A phenylalanine on a β-strand is the most distinctive residue of this binding site, an aromatic side chain flanked by acidic loops and a short stretch of helix. The target is an archaeal redoxin family protein, or possibly one domain of it, and the binder is a helical minibinder of 64 residues.

Target sequence: MLKRRRFLEGVVASALCLPRKAYANSFRLPDLEGFNEDGKATRLSEYYGNPILAHAWGAYCPPCIADIPFLNNLEQYIRVLGLYDMAGDDLNTARKKIKEIKEKQKHHAPNILLPTVSLLQLNRAYVEQTKERFLAIPTYFLLTKDAECIYIHKTNLTVEKETKKLQRKITKLQK

Starting binder: MLLTKEDIIKELEEVDEDIEELLDILMEYVKELQEAGKATWDEARDFVLREIKYRKEWRKEREK

Co-folded model of the target and the binder:
Amino acid sequence: MLKRRRFLEGVVASALCLPRKAYANSFRLPDLEGFNEDGKATRLSEYYGNPILAHAWGAYCPPCIADIPFLNNLEQYIRVLGLYDMAGDDLNTARKKIKEIKEKQKHHAPNILLPTVSLLQLNRAYVEQTKERFLAIPTYFLLTKDAECIYIHKTNLTVEKETKKLQRKITKLQK
Amino acid sequence: MLLTKEDIIKELEEVDEDIEELLDILMEYVKELQEAGKATWDEARDFVLREIKYRKEWRKEREK
Repeated sequence: MLKRRRFLEGVVASALCLPRKAYANSFRLPDLEGFNEDGKATRLSEYYGNPILAHAWGAYCPPCIADIPFLNNLEQYIRVLGLYDMAGDDLNTARKKIKEIKEKQKHHAPNILLPTVSLLQLNRAYVEQTKERFLAIPTYFLLTKDAECIYIHKTNLTVEKETKKLQRKITKLQK
Repeated sequence: MLLTKEDIIKELEEVDEDIEELLDILMEYVKELQEAGKATWDEARDFVLREIKYRKEWRKEREK
């Protein structure tokens, strides 16, 4: 069994060559394939239609867990969707882990439980777009109703100044 | 010793374009883990086969 915590840290991409003069200032997440919390197959595009704050996270990630109370507050203003890293667990184990966390944190937002290959696809797209070395978690993607990612929030929600910037972008998007 | 694409293919019944695309992604990732000393050959093999199993389960569920 691979140690999941490190696989997202080890991916390196040459996204630094992205064109400067793209006419579209938007980024689209890959249509990530996974399972919903009932264990049924789903994909990211099935959640489109309204603005979404999507977050990449996992049970092994203490900063991700610490963000949940702040994320619960944001649910009043925007649909929240978790992009949950199964981290090599089988589906039933992943479902159990996420259920326990949601019960403890009183978190109600839906999640897509992602096999590792889906997270690798997300990481590849992220690196190509941002020129960073890898996708770290937690990371938040602000999606329009047309599924365009207009903002990537790279800090914990516990950092008030940065979270206020995110809140302003959510408010502007919801007008 | 690095896991090869051929090591996985011989354990699979059939490899279509969908599985081959996944395999290319997975093989690149586990190569990096093995070169960094973060995965044994057996751990890499088990990981790749598990991810392929998830993809097959996903496709089966979508066909219902």

All structures and outcomes here are computed, so every statement about binding is a prediction rather than a measurement. In the starting model, the binder's second helix lies against target V117 and L120, while its third runs past target T116 toward the strands bearing F35 and A41. Each mutant carries one replacement in the binder and is compared with the parent sequence, meaning the best design so far.

## Mutant 1: E61Q

Here is what E61Q does to this binder: it raises the predicted affinity. In the third helix, the glutamate only rests against target A41. Glutamine also touches target K40 and hydrogen-bonds to the backbone of G39 and A41, plausibly because an amide can donate hydrogen bonds as well as accept them.

Other contacts change too. Binder Y54 gains target F35 and L91, while the salt bridge from binder E28 to target R124 is among the losses, so the gain may not be purely local. E61Q enters the parent sequence.

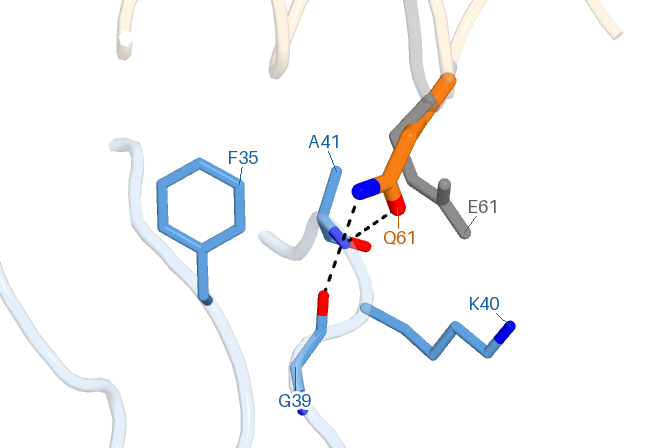
E61Q beside target G39, K40 and A41, with the old side chain in gray, the new one in orange and target residues in blue. In every panel, a dashed line is a polar contact in that particular model; a bond that most other predictions lack is treated as absent in the text.

## Mutant 2: E51Q

With E51Q, the modelled binder appears to bind far less tightly. This third-helix glutamate touches target P115 and T116 and hydrogen-bonds to the backbone of T116 and V117. Glutamine keeps the backbone bonds but loses P115, and binder R50 loses its bond to the backbone of target G88.

These changes seem small for so large a penalty. Target T116 and V117 begin a helix, where exposed backbone NH groups generally favor a negative partner, so the missing charge is a likely cause. The parent sequence keeps E51.

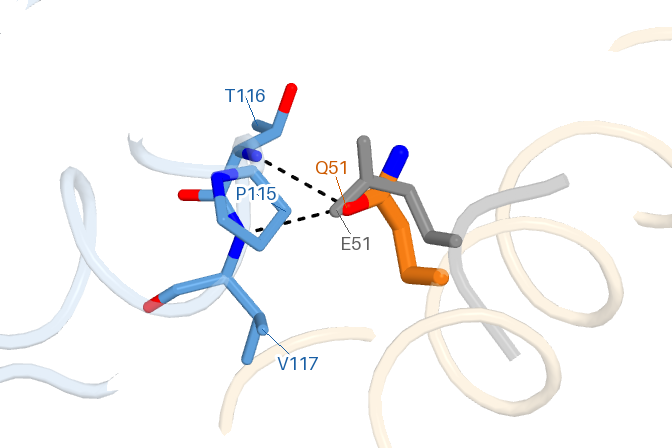
E51Q with target P115, T116 and V117.

## Mutant 3: Y54K

It would seem that Y54K leaves the predicted affinity much lower. The tyrosine, in the third helix, lies against target F35, M86, D90 and L91 and hydrogen-bonds to the L91 backbone. With lysine, no reliable bound arrangement emerges, so there are no new contacts to inspect. A charge may be costly among these largely nonpolar neighbors, and the replacement is dropped.

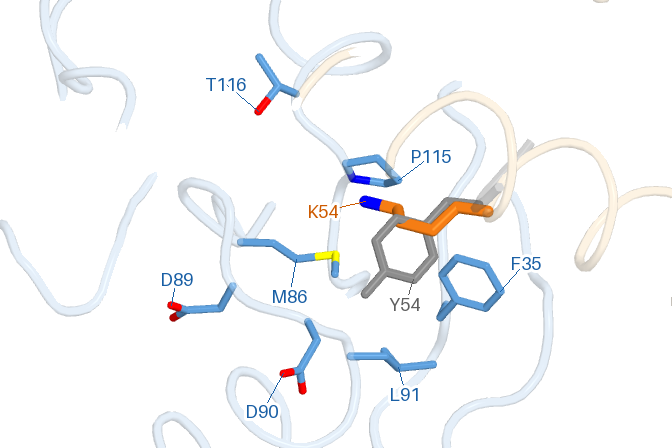
Y54K laid onto the parent's pose, near target F35, M86, D90 and L91.

## Mutant 4: Y54Q

Should the binder carry Y54Q, its affinity is expected to hold about steady. Glutamine gives up the tyrosine's contacts and hydrogen-bonds to the backbone of target D89, while binder E51 regains a bond to the target T116 side chain. The aromatic ring is evidently dispensable, and a neutral polar group is tolerated. With no clear gain, the parent sequence stands.

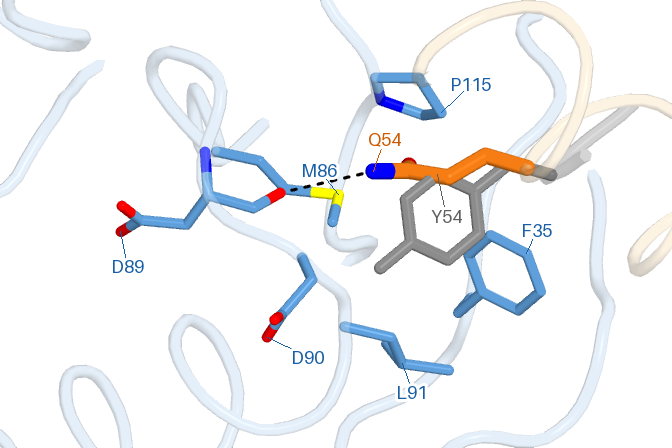
Y54Q among target F35, M86, D89 and L91.

## Mutant 5: E28M

E28M keeps the computed affinity essentially unchanged. This second-helix glutamate pairs with target R124 in the starting design, but has no lasting partner in the parent sequence. Methionine finds none either, which fits the neutral result, and it is not retained.

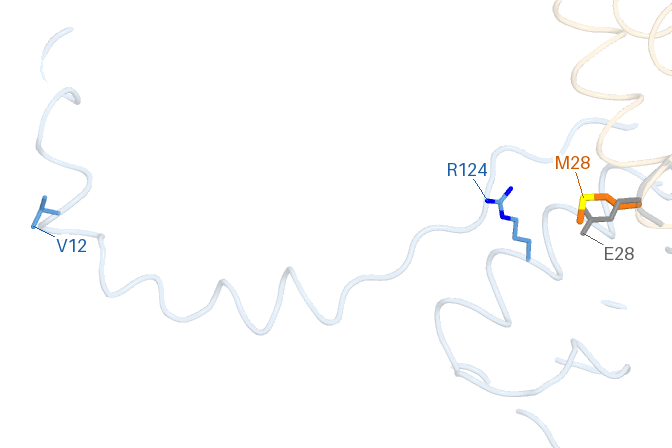
E28M with target V12 and R124.

## Mutant 6: Y29Q

With Y29Q, the binder is predicted to bind less tightly. The tyrosine reaches from the second helix to target T116 and L120, whereas glutamine touches only L120. A broad ring probably covers this helical surface better than a slim, polar side chain. Binder E51 gains a hydrogen bond to target T116, apparently too little to compensate, and Y29 stays.

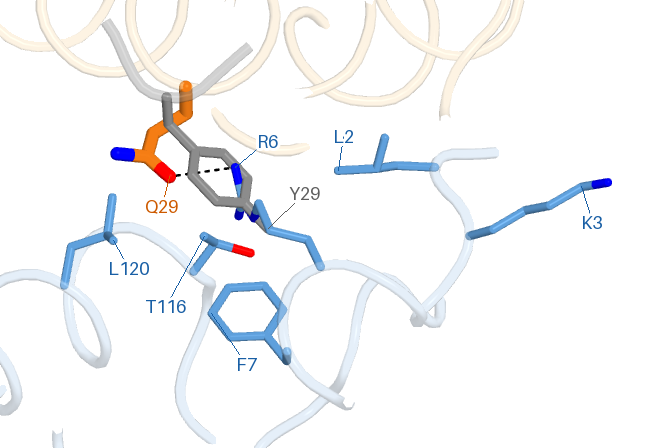
Y29Q with target F7, T116 and L120.

## Mutant 7: E28V

E28V seems to leave the predicted affinity where it was. Valine, like the glutamate it replaces, makes no persistent contact with the target. Charged, long nonpolar and branched side chains all fare alike here, suggesting that the position contributes little. The parent sequence is unchanged.

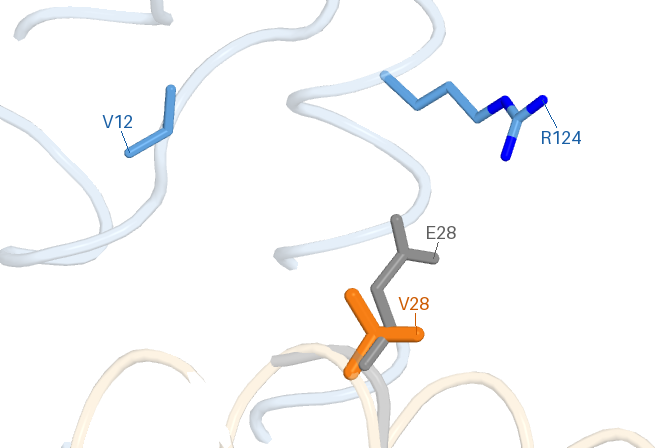
E28V with target V12 and R124.

## Mutant 8: Y54R

Should the binder carry Y54R, its predicted affinity falls sharply. The tyrosine's packing against target F35, M86, D90 and L91 gives way to a complex that cannot be modelled with confidence. Target D89 and D90 might look like partners for a cation, yet both arginine and lysine fare badly where neutral glutamine is tolerated. The likely problem is a long, positively charged side chain in this spot. Y54R is discarded.

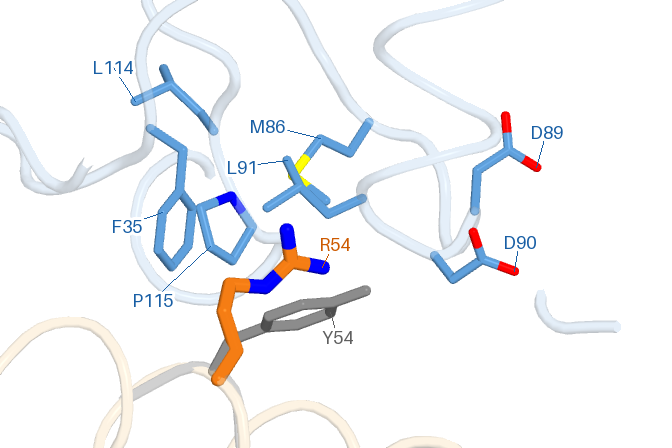
Y54R laid onto the parent's pose, near target F35, D89, D90 and L91.

## Mutant 9: A39P

The replacement A39P makes little difference to the computed affinity. Neither alanine nor proline, in the loop between the binder's second and third helices, holds a contact with the target. The binder does shift its position, and its R62 gains a hydrogen bond to the backbone of target A41. The rearrangement brings no clear benefit, so alanine remains.

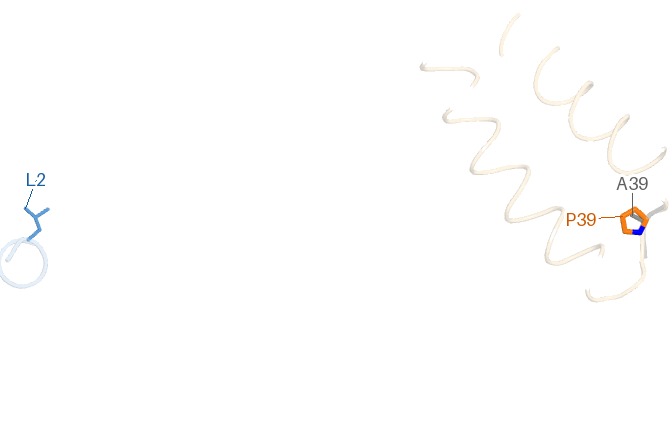
A39P with target L2.

## Mutant 10: L33W

With L33W, the modelled binder appears to bind about as tightly as before. The second-helix leucine has no regular target partner, while the larger tryptophan reaches target E9, G10 and V12. Elsewhere, contacts appear between binder I25 and target V117 and between binder E28 and target R124. A larger interface is therefore not necessarily a better one, and the replacement is set aside.

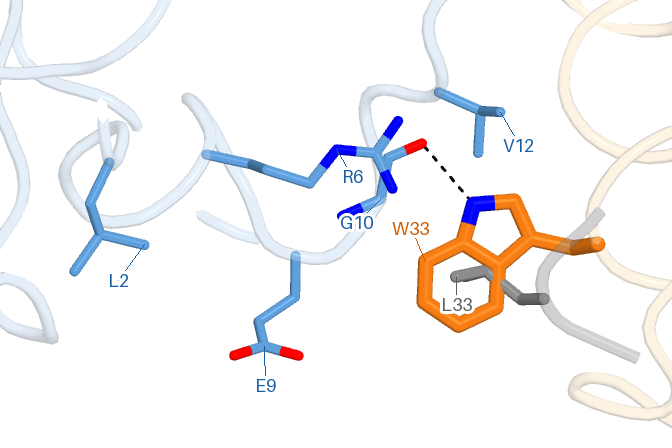
L33W with target E9, G10 and V12.

## Mutant 11: L33M

It would seem that L33M also leaves the predicted affinity level. Methionine touches target G10, which leucine does not. As with tryptophan, reaching the target's N-terminal segment earns nothing evident, perhaps because it lies at the rim of the site. The parent sequence keeps L33.

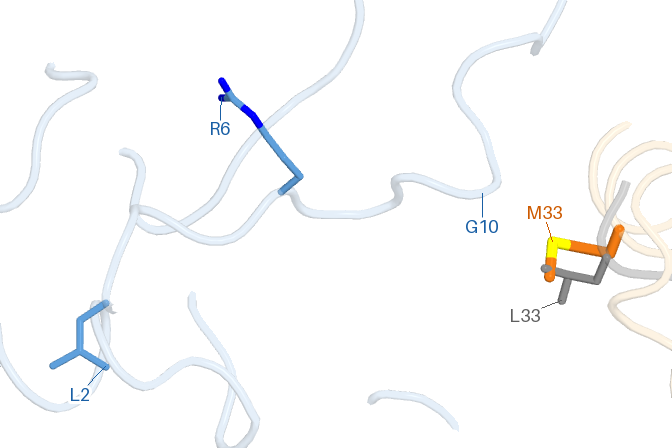
L33M with target L2, R6 and G10.

## Mutant 12: Y54V

Should the binder carry Y54V, its affinity is expected to rise. Valine keeps the contact with target F35 and adds P115, giving up M86, D90 and L91. Binder F47 now meets target G88, E51 bonds to the T116 side chain, and R62 bonds to the A41 backbone. Against these gains, binder E51 loses target P115 and its V117 backbone bond, and binder W58 stops packing against target T42.

A compact, nonpolar side chain probably fits between the phenylalanine and proline rings and lets the helix settle differently. This reading also accommodates the indifferent glutamine and the poor lysine and arginine. Y54V joins E61Q in the parent sequence.

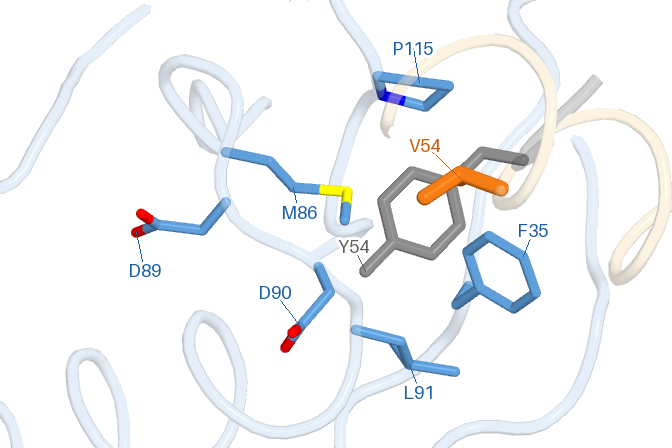
Y54V with target F35, M86, L91 and P115.

## Mutant 13: E32D

E32D keeps the predicted affinity much the same. The second-helix glutamate has no stable target contact, and the shorter aspartate only grazes target G10, while binder Y29 picks up target V11. Preserving the charge at a peripheral position changes little, and the replacement is not kept.

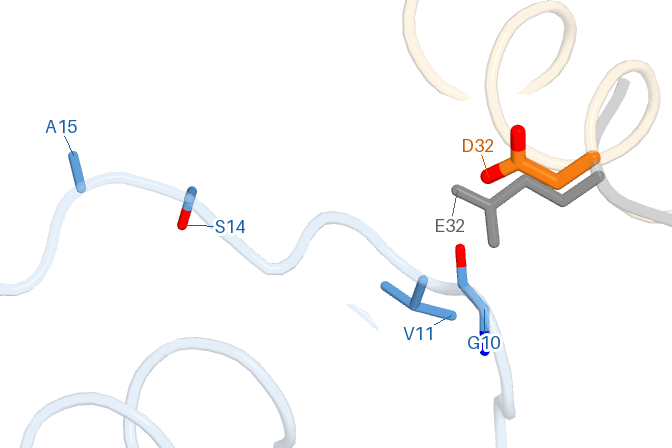
E32D with target G10 and V11.

## Mutant 14: D24N

With D24N, the binder is computed to bind about as tightly as its parent. Neither aspartate nor asparagine engages the target from this second-helix position. Removing a negative charge is thus harmless away from the interface, in contrast to position 51 within it. D24 remains.

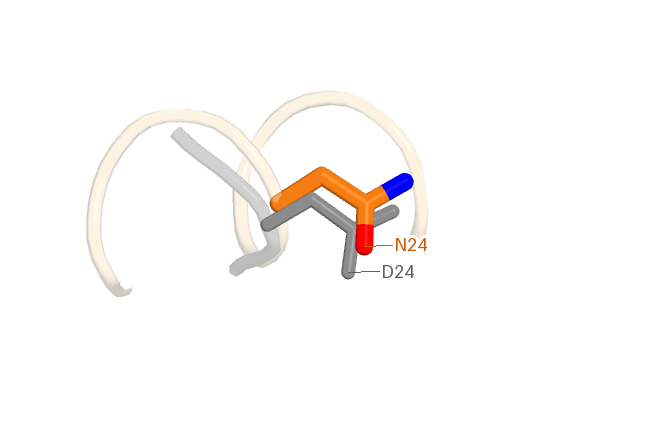
D24N, with no target residue close enough to be drawn.

## Mutant 15: E32M

E32M appears to leave the modelled affinity where it was. Unlike glutamate, methionine settles against target V11, and binder R50 gains a contact with target D90. Once again, extra packing on the N-terminal segment yields no clear advantage, and the parent sequence stands.

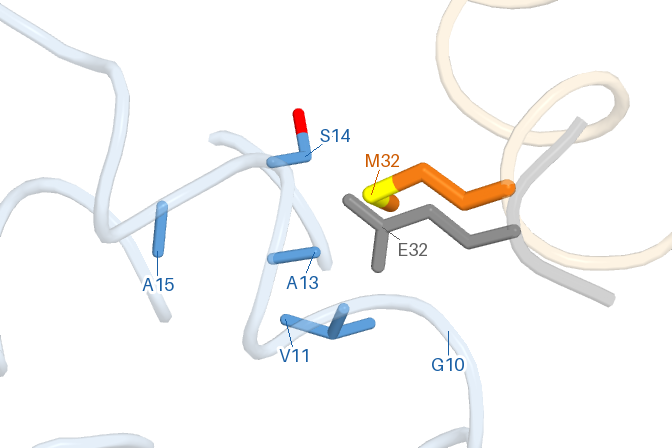
E32M with target G10, V11 and S14.

## Mutant 16: W58Q

Should the binder carry W58Q, its predicted affinity drops steeply. This third-helix tryptophan spreads across target E33, G34, F35 and A41 and hydrogen-bonds to the backbone of G34 and T42. The glutamine mutant has no trustworthy bound model. Because glycine lacks a side chain, G34 presumably leaves a flat surface that an indole ring can cover and glutamine cannot. W58 is retained.

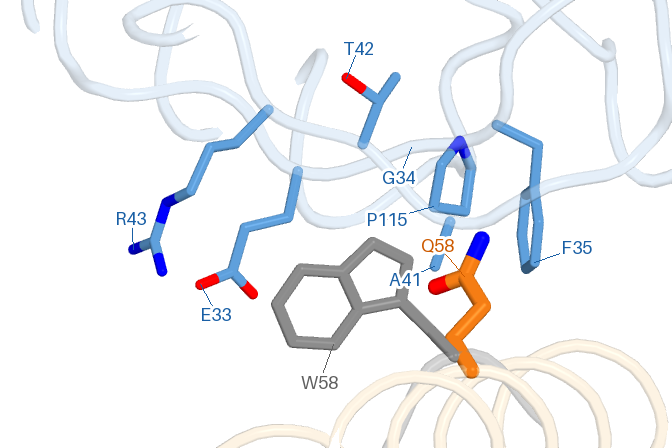
W58Q laid onto the parent's pose, near target E33, G34, F35, A41 and T42.

## Mutant 17: L22N

Here is what L22N does: it raises the computed affinity. Both leucine and asparagine touch target V117 from the second helix, so the local contact does not explain the result. Nearby, binder I25 gains target L120 and binder L26 gains target V117. The slightly smaller side chain may let its neighbors pack more closely. L22N is added to the parent sequence.

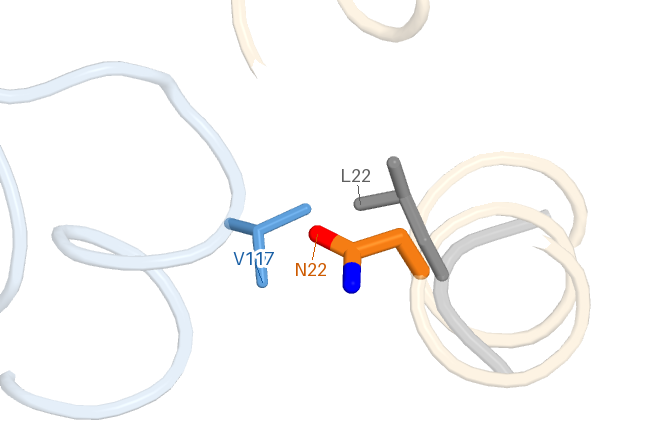
L22N with target V117.

## Mutant 18: Q61E

With Q61E, the binder is predicted to bind about as tightly as before. Restoring glutamate removes the hydrogen bonds to the backbone of target G39 and A41 and the contact with K40, leaving only packing against A41. Binder R62 also loses its A41 backbone bond, while binder E57 gains target L91.

Glutamine's earlier advantage thus seems to depend on context, and is no longer evident with V54 and N22 present. The reversal offers no gain either, so Q61 stays.

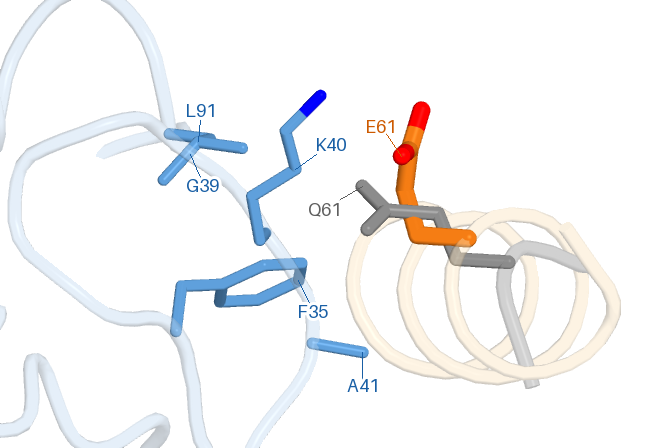
Q61E with target G39, K40 and A41.

## What the target favors

The best design carries L22N+Y54V+E61Q and is predicted to bind far more tightly than the starting binder, with a confidently modelled interface.

Final binder: MLLTKEDIIKELEEVDEDIEENLDILMEYVKELQEAGKATWDEARDFVLREIKVRKEWRKQREK

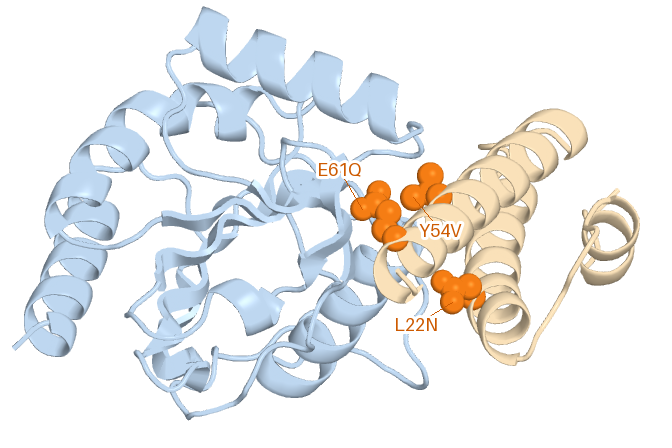
The whole final complex, with the target in pale blue, the binder in pale orange and the side chains that differ from the start as orange spheres.

The predictions favor an interface anchored by the binder's third helix. Position 58 calls for tryptophan over target G34 and F35, position 51 for a carboxylate at the start of the target's T116 helix, and position 54 for a compact nonpolar residue between target F35 and P115. Glutamine at 61 can bond to the target's strand backbone, although its benefit varies with the surrounding sequence. Binder R55 and R62 form salt bridges with target E33 and E46, but their importance is untested.

On the second helix, the models favor tyrosine at 29 against target T116 and L120, and asparagine over leucine at 22, with I25 and L26 covering target V117. The replacements tried at binder positions 24, 28, 32, 33 and 39 offer no predicted gain, even when they add contacts. The changes to avoid are lysine or arginine at 54, and glutamine in place of Y29, E51 or W58.